Nanobody mutations against a Butyrivibrio N-acetylglutamate synthase

The target is a GNAT-family N-acetylglutamate synthase from Butyrivibrio, possibly just one domain of it: MDIREADITDILEILRLIEASYTPYRDLIKDIDIPEYSYEEIHELLAESQSDIWIAVEKGKIVGMAAGTEFGPCSYHLKMMFVIGESQHRGVGSALLESFEKRGIERHYSLLTANYLDWAKWSGLFYKKHGYREYVAEDEKTCPDIKKQAEFLRKIGKLNNGDKHLIWKMKS

The starting nanobody, numbered sequentially along the chain: QVQLVESGGGLVQVGGSLRLSCVVSGSLFKDYIVGWYRQAPGKRREMVADIVSDGRAEYAGSVKGRFTISRDNAKKTSYLQMNNVKPEDTGVYYCRLEYYPDYWGQGTQVTVSS

Backbone model:
């Protein structure tokens, strides 16, 4: 398994990966919120100077991807994480998360953040195993960026209805 | 590189209408809250309206019922429809993308004349 940064030649396979990552759950989770991305949107993400995309490649195929973005002065945010058949490729998710975390450390961010969907309990357990913890209001004193993330999620109606969990990890 | 370009400003008579546009490039536009702010001469910049990706909008009390914010995610554009304008609506209007970091446009002038 090789982890590398994505380029424009990877976009179509990334789109197929995102679709495939939801296939096991379509019939199991009522009202599943499947993110839809266009070719143009992934192309724009690749072009953003504050964003980074990694792909995991096995036997010439993309089996996972992660996208990180500089959220603010003290935080680096995991914007996307998709892995084909997560139970079959658990090492893939950890390797992608490691690349994301290494980049945040290299860029001197003190806070690593992510969201996971409430129905995806295994994602919550995965992040908890890697040292992430759930946001609480007291955490806003650690880095003002986490307050801005929580406010954003409240404005879009995701945090207060339990759909998304805001999680974070201190560097060191 | 994220860029925001406002347009549609100009002179408008009291009670008239004007439509402002903000075109965004270089971002995942649908991930941002879009805001319109204004600054009158000698005053602080104030929120006019904002709109989340699903179309839910909020307005400052001074413009509620007269202004309408909208967005077209496919065109990466936000609109501010200004109806029944008043002299106090005069100022520079700024577009803002809200999701840290914040991005601001350069502004477009609106002047309401009697």
């Amino acid at each position: 398994m090789d982890i590398r940064e994505a380029d424009i030649t990877d976009i179509l396979e990334i789109l197929r990966l995102i679709e495939a990552s939801y296939t096991p759950y379509r019939d199991l989770i009522k009202d599943i919120d499947i993110p839809e991305y266009s070719y143009e949107e992934i192309h724009e993400l690749l072009a953003e100077s504050q964003s980074d995309i990694w792909i995991a490649v096995e036997k010439g195929k993309i089996v996972g991807m992660a996208a990180g973005t500089e959220f603010g002065p003290c935080s680096y945010h995991l914007k996307m994480m998709f892995v084909i058949g997560e139970s079959q490729h658990r090492g893939v998710g950890s390797a992608l998360l490691e690349s994301f975390e290494k980049r945040g450390i290299e860029r001197h961010y003190s806070l690593l953040t992510a969201n996971y969907l409430d129905w995806a309990k295994w994602s919550g357990l995965f992040y908890k195993k890697h040292g992430y913890r759930e946001y609480v209001a007291e955490d806003e004193k650690t880095c003002p960026d986490i307050k801005k993330q929580a406010e954003f999620l409240r404005k879009i109606g995701k945090l207060n209805n339990g759909d998304k969990h805001l999680i974070w990890k201190m560097k060191s | 590189q994220v860029q925001l370009v406002e347009s549609g400003g100009g002179l408008v008579q009291v009670g008239g209408s004007l439509r402002l546009s903000c075109v965004v490039s270089g971002s995942l536009f649908k991930d941002y809250i879009v805001g319109w702010y204004r600054q009158a001469p000698g005053k602080r910049r104030e929120m006019v309206a904002d709109i989340v990706s699903d179309g839910r909008a909020e307005y400052a009390g001074s413009v509620k019922g007269r202004f309408t914010i909208s967005r077209d995610n496919a065109k990466k554009t936000s609109y501010l429809q200004m109806n029944n304008v008043k002299p106090e609506d005069t100022g520079v209007y700024y577009c803002r993308l809200e999701y840290y970091p914040d991005y601001w446009g350069q502004g477009t002038q609106v002047t309401v004349s009697s």

All structures and outcomes here are computed predictions, with no experimental confirmation.

1. L28A shortens a CDR1 leucine whose contacts are unknown, since the starting nanobody has no reliable docking position. The mutation produces a predicted loss in binding. The variant has no dependable position either, so contacts cannot explain the result.

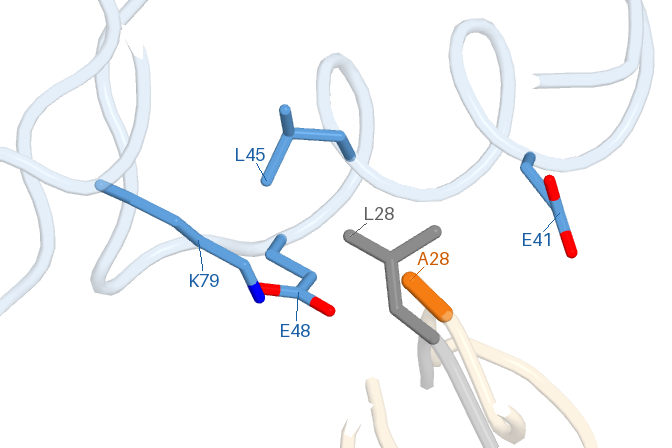
L28A near target E41, L45 and E48, with the old side chain gray, the new one orange and target residues blue. In every panel, a dashed line is a polar contact in that particular model; the text goes by what most predictions agree on, which may be fewer bonds.

2. L28P puts proline at the same CDR1 site. Engineered into the starting design, it loosens predicted binding. Placement remains uncertain, though both substitutions hint that leucine's larger hydrophobic side chain is useful here.

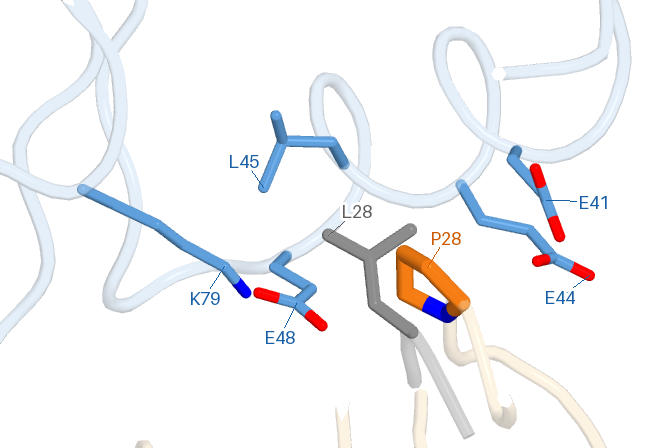
L28P with target E41, E44, L45 and E48.

3. Y103G removes an aromatic ring at the end of CDR3, again with no established contacts. Predicted engagement of the target wanes. No trustworthy complex emerges to show why, and the starting design remains the running best.

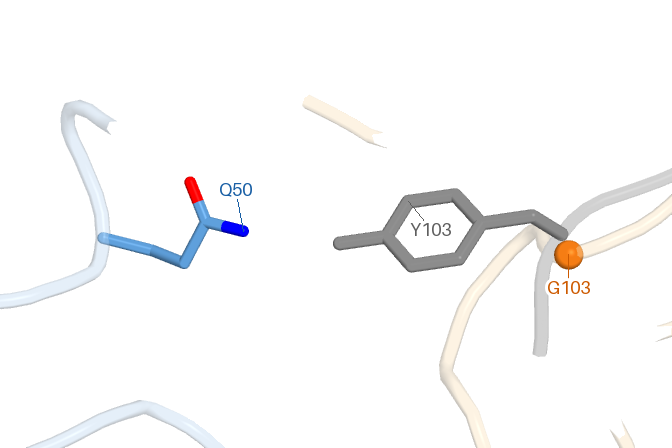
Y103G with target Q50.

4. P101Y replaces a CDR3 proline that has no assignable partner. Upon this mutation, the complex is predicted to form more readily, making it the running best. The nanobody now docks convincingly, with Y101 against target G72. Glycine leaves room for a ring to lie close, and removing proline may also free the loop.

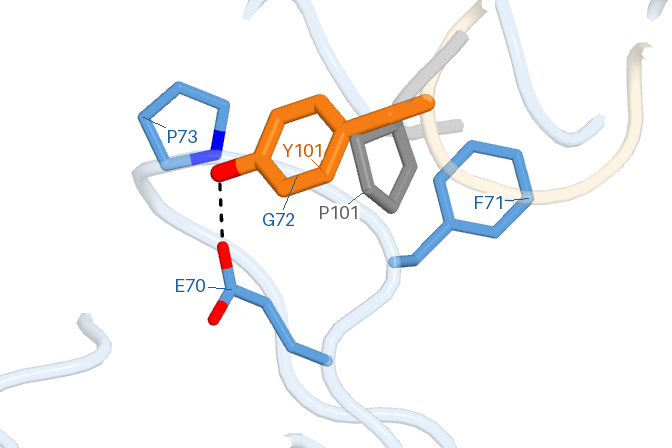
P101Y with target E70, F71, G72 and P73.

5. E58D shortens a CDR2 acid that makes no consistent contact. The predicted verdict is inconsequential, so E58 stays. D58 finds no steady partner either, which probably explains the indifference.

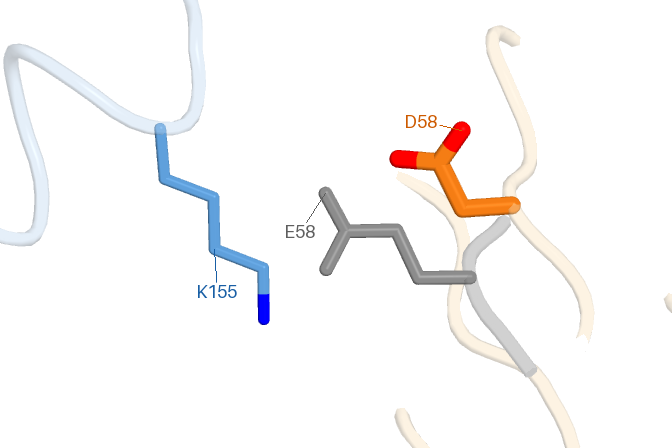
E58D with target K155.

6. S27T/D31E/Y99Q spans two loops. In CDR1, S27 grazes target E44 and E48 and D31 forms a salt bridge with target K79, while Y99 in CDR3 rests on target F152. The variant shows a predicted gain in affinity, and all three mutations carry forward. T27 still only grazes the acids, E31 adds packing to the K79 bridge, and Q99 contacts target F71 as well as F152. Glutamate's extra reach may help, but no mutation is isolated.

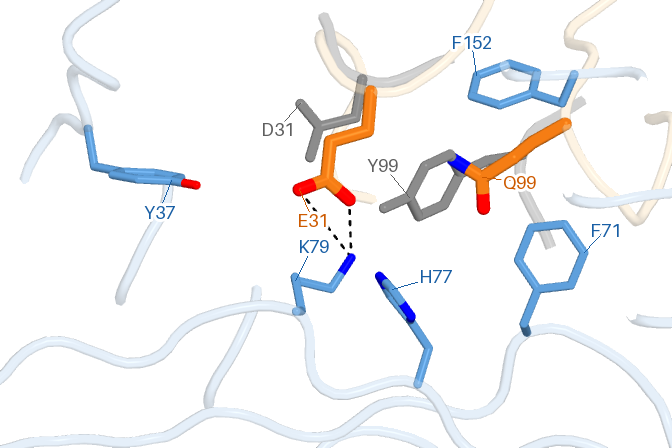
D31E and Y99Q with target F71, K79 and F152.

7. R56E/Y100T alters CDR2 R56, which hydrogen-bonds to the backbone of target I156, and CDR3 Y100, which lies across target F71, G72, P73, D145 and K148 and hydrogen-bonds to D145. Introduced into the running best, the pair produces a predicted loss in binding. E56 loses steady contact. T100 bonds to target F71 and K148 and touches Q149 but gives up G72, P73 and D145, while binder Y101 loses a hydrogen bond to target E70. Either mutation could be responsible.

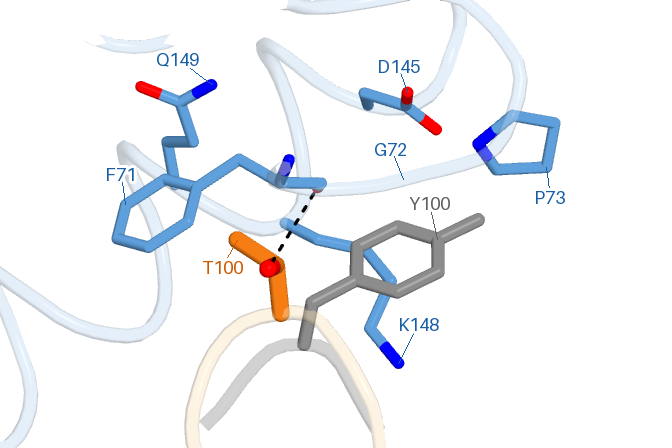
Y100T with target F71, G72, P73, D145 and K148.

8. K30R/Y32W changes CDR1, where K30 bonds to the backbone of target E36, packs against Y37 and E41, and forms a salt bridge with E41. Binder Y32 has no regular partner. The pair tightens predicted binding and becomes the running best. R30 keeps the backbone bond, Y37 contact and bridge, while W32 brushes target Q50. Binder T27 settles against target E48, but binder E31 approaches that same acid and binder E98 loses its bridge to target K155. These mixed changes give no clear explanation.

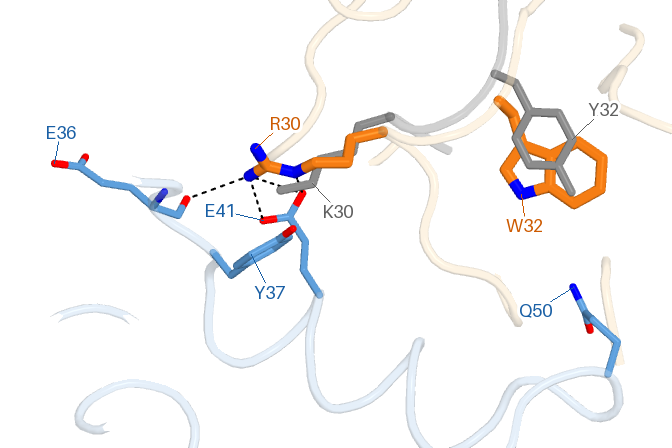
K30R and Y32W with target E36, Y37, E41 and Q50.

9. R30W/I33W/V52G replaces R30, the partner of target E36, Y37 and E41, along with CDR1 I33 and CDR2 V52. The latter two pack against target K155 and I156, with I33 also reaching F152. Predicted engagement wanes sharply, and reliable docking is lost. A missing charge, crowding at 33 and a cavity at 52 are all plausible causes.

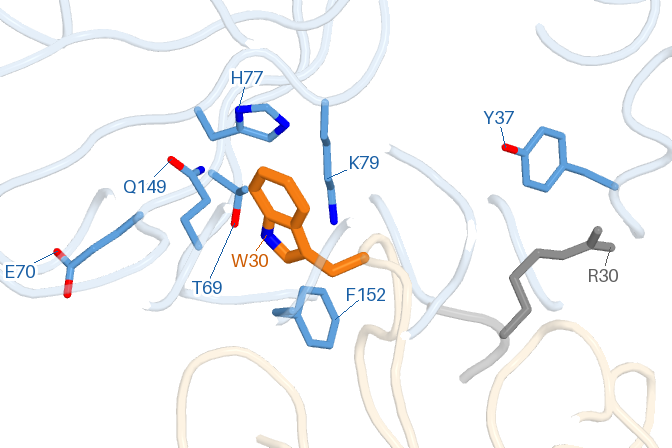
R30W laid onto the earlier design's pose, with target Y37, E70, H77 and K79.

10. E58D returns, now with E58 lightly touching target K155. The complex is predicted to form about as readily, so the running best stands. D58 loses that touch, while binder R30 picks up target P35 and binder Y101 packs against target E70. Position 58 seems peripheral.

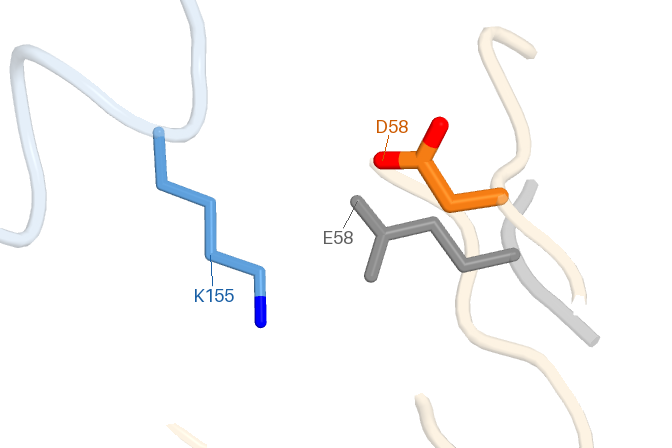
E58D with target K155.

11. R56E/Y100W targets R56, now bonded to the backbone of target K155, and Y100, which covers the target's F71–P73 stretch and bonds to D145 and K148. The predicted verdict is detrimental. W100 preserves the packing and the backbone bond to K148 but loses the D145 bond, and E56 again has no steady partner. Glutamate cannot donate a hydrogen bond as arginine does, so R56E may explain this result and candidate 7, although both also lose Y100's hydroxyl.

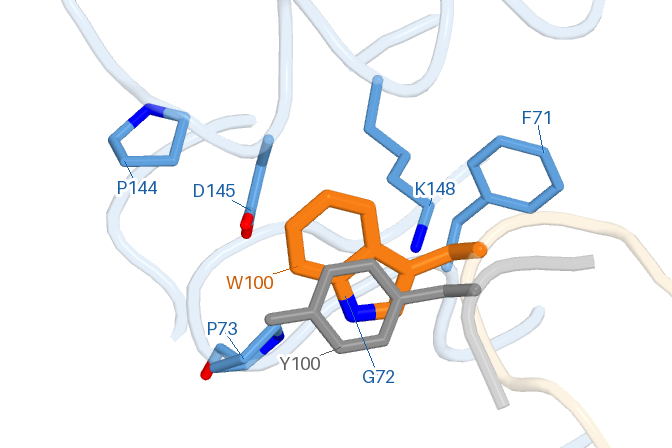
Y100W with target F71, G72, P73, D145 and K148.

12. T27S/Y101P restores two starting residues. T27 currently packs against and hydrogen-bonds to target E48, while Y101 bonds to target E70 and lies on G72. The variant shows a large predicted loss in affinity and no longer docks dependably. Proline is the likelier cause, since candidate 4 docks with S27 once P101 is replaced.

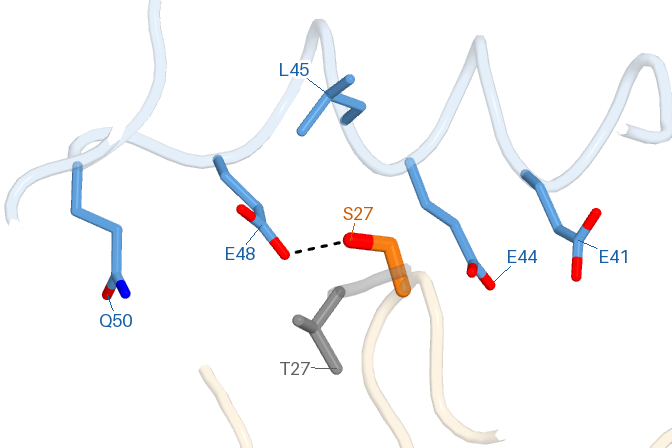
T27S with target E44, L45 and E48.

13. V52D puts an acid in place of the CDR2 valine that packs against target K155 and I156. On its own, it produces a large predicted loss in binding. D52 still touches I156 but leaves K155, and a restored bridge from binder E98 to that lysine does not compensate. Partly burying a charge against isoleucine is probably costly, so this site appears to need a nonpolar side chain despite the nearby lysine.

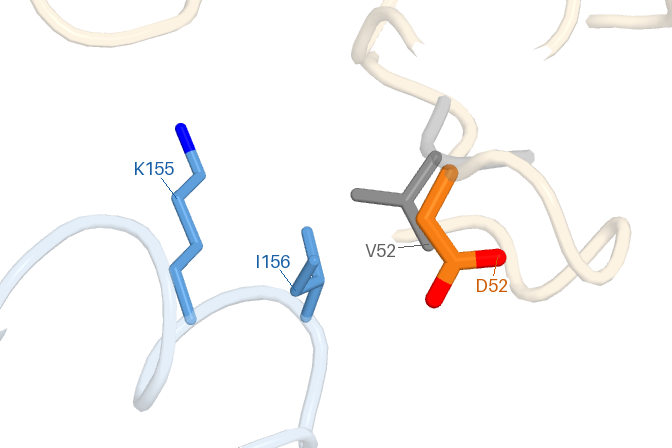
V52D with target K155 and I156.

14. F29A/D54R changes CDR1 F29, which has no consistent target contact, and CDR2 D54, which skims target I156. The pair greatly loosens predicted binding, leaving no credible docked position. F29 may support its loop from within, or arginine may sit poorly near the target's lysines, but the contacts do not settle it.

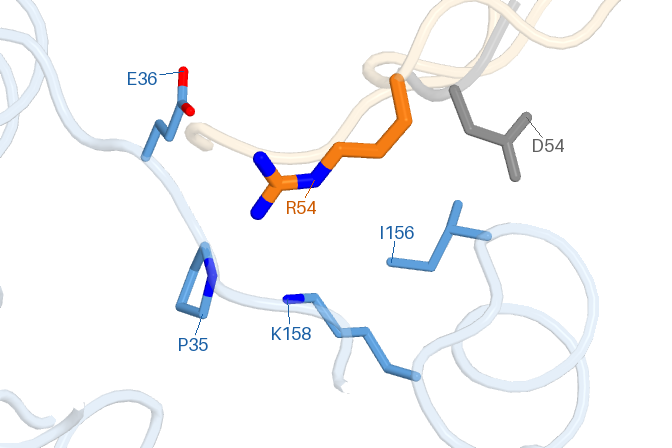
D54R with target I156 and K158.

15. V34A/D54S trims V34, a CDR1 residue without a steady target partner, and neutralizes D54 at the edge of target I156. Predicted engagement intensifies, and this becomes the running best. Neither new residue makes a lasting contact, so the cause is unclear. Removing a charge beside I156 or subtly repositioning CDR1 could contribute.

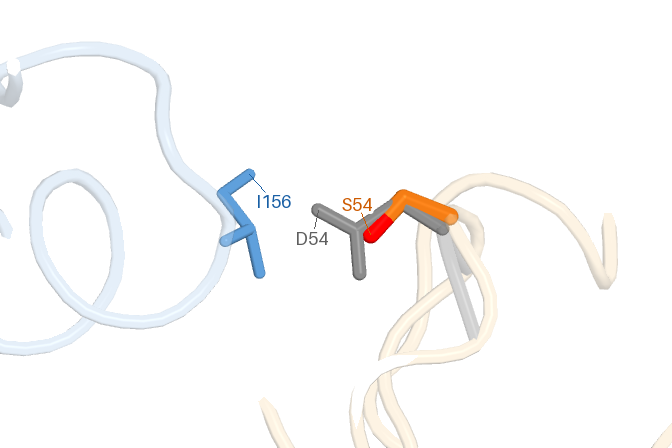
D54S with target I156.

16. L28Q/Y101F alters L28, which packs against target E41 and L45 and bonds through its backbone to E48, and Y101, which lies on target E70 and G72 and hydrogen-bonds to E70. The complex is predicted to form far less readily, and its placement becomes uncertain. Glutamine makes a hydrophobic contact polar, while phenylalanine lacks tyrosine's hydroxyl. The first explanation fits candidates 1 and 2, but both may matter.

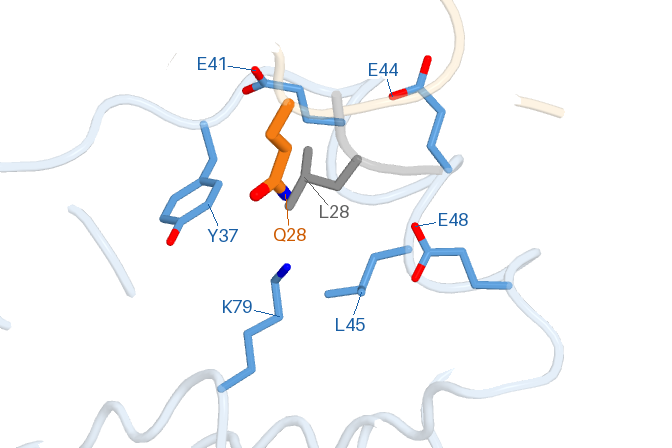
L28Q with target E41, E44, L45 and E48.

17. R30T/D50L replaces R30, which rests on target P35 and Y37 and bridges to E41, and CDR2 D50, which bridges to target K155. The predicted verdict is strongly detrimental, with no reliable docking. Neither replacement can form a salt bridge, which probably accounts for the loss, though their shares are unknown.

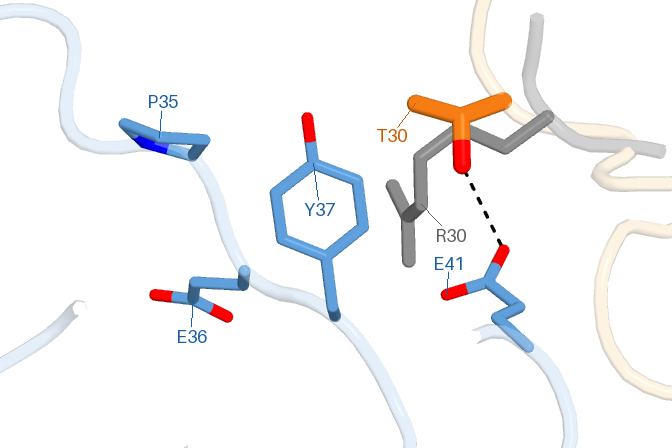
R30T with target P35, Y37 and E41.

The best design overall is candidate 15, carrying S27T/K30R/D31E/Y32W/V34A/D54S/Y99Q/P101Y. It has a confidently modelled interface and far better predicted binding than the start: QVQLVESGGGLVQVGGSLRLSCVVSGTLFREWIAGWYRQAPGKRREMVADIVSSGRAEYAGSVKGRFTISRDNAKKTSYLQMNNVKPEDTGVYYCRLEQYYDYWGQGTQVTVSS

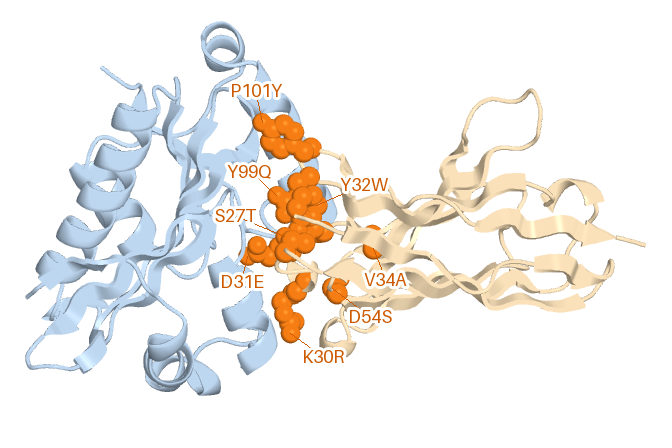
The final complex, with the target pale blue, the binder pale orange and side chains that differ from the start as orange spheres.

For this target, the predictions favor a CDR1 that matches the acidic helix and its neighbors: hydrophobic L28 against target L45, positive R30 at target E41, hydrogen-bonding T27 at target E48 and acidic E31 at target K79. Binder G26 and framework K76 add a backbone bond and a salt bridge, respectively, to target E44.

Around target F152, K155 and I156, they favor modest nonpolar side chains at binder positions 33 and 52, with Q99 resting on F152. Binder D50 and E58 pair with K155's charge, although 58 tolerated aspartate in earlier designs, and R56 bonds to its backbone. In CDR3, they favor tyrosines at 100 and 101, whose rings cover the target's F71–P73 stretch and whose hydroxyls can reach target D145 and E70.

The clearest things to avoid are an acid at 52, proline at 101, alanine or proline at 28, and glycine at 103. Losing the charges at 30, 50 or 56, the ring at 29 or the hydroxyls at 100 and 101 also looks unfavorable, as does adding bulk at 33 or arginine at 54, though that evidence comes only from combined mutations.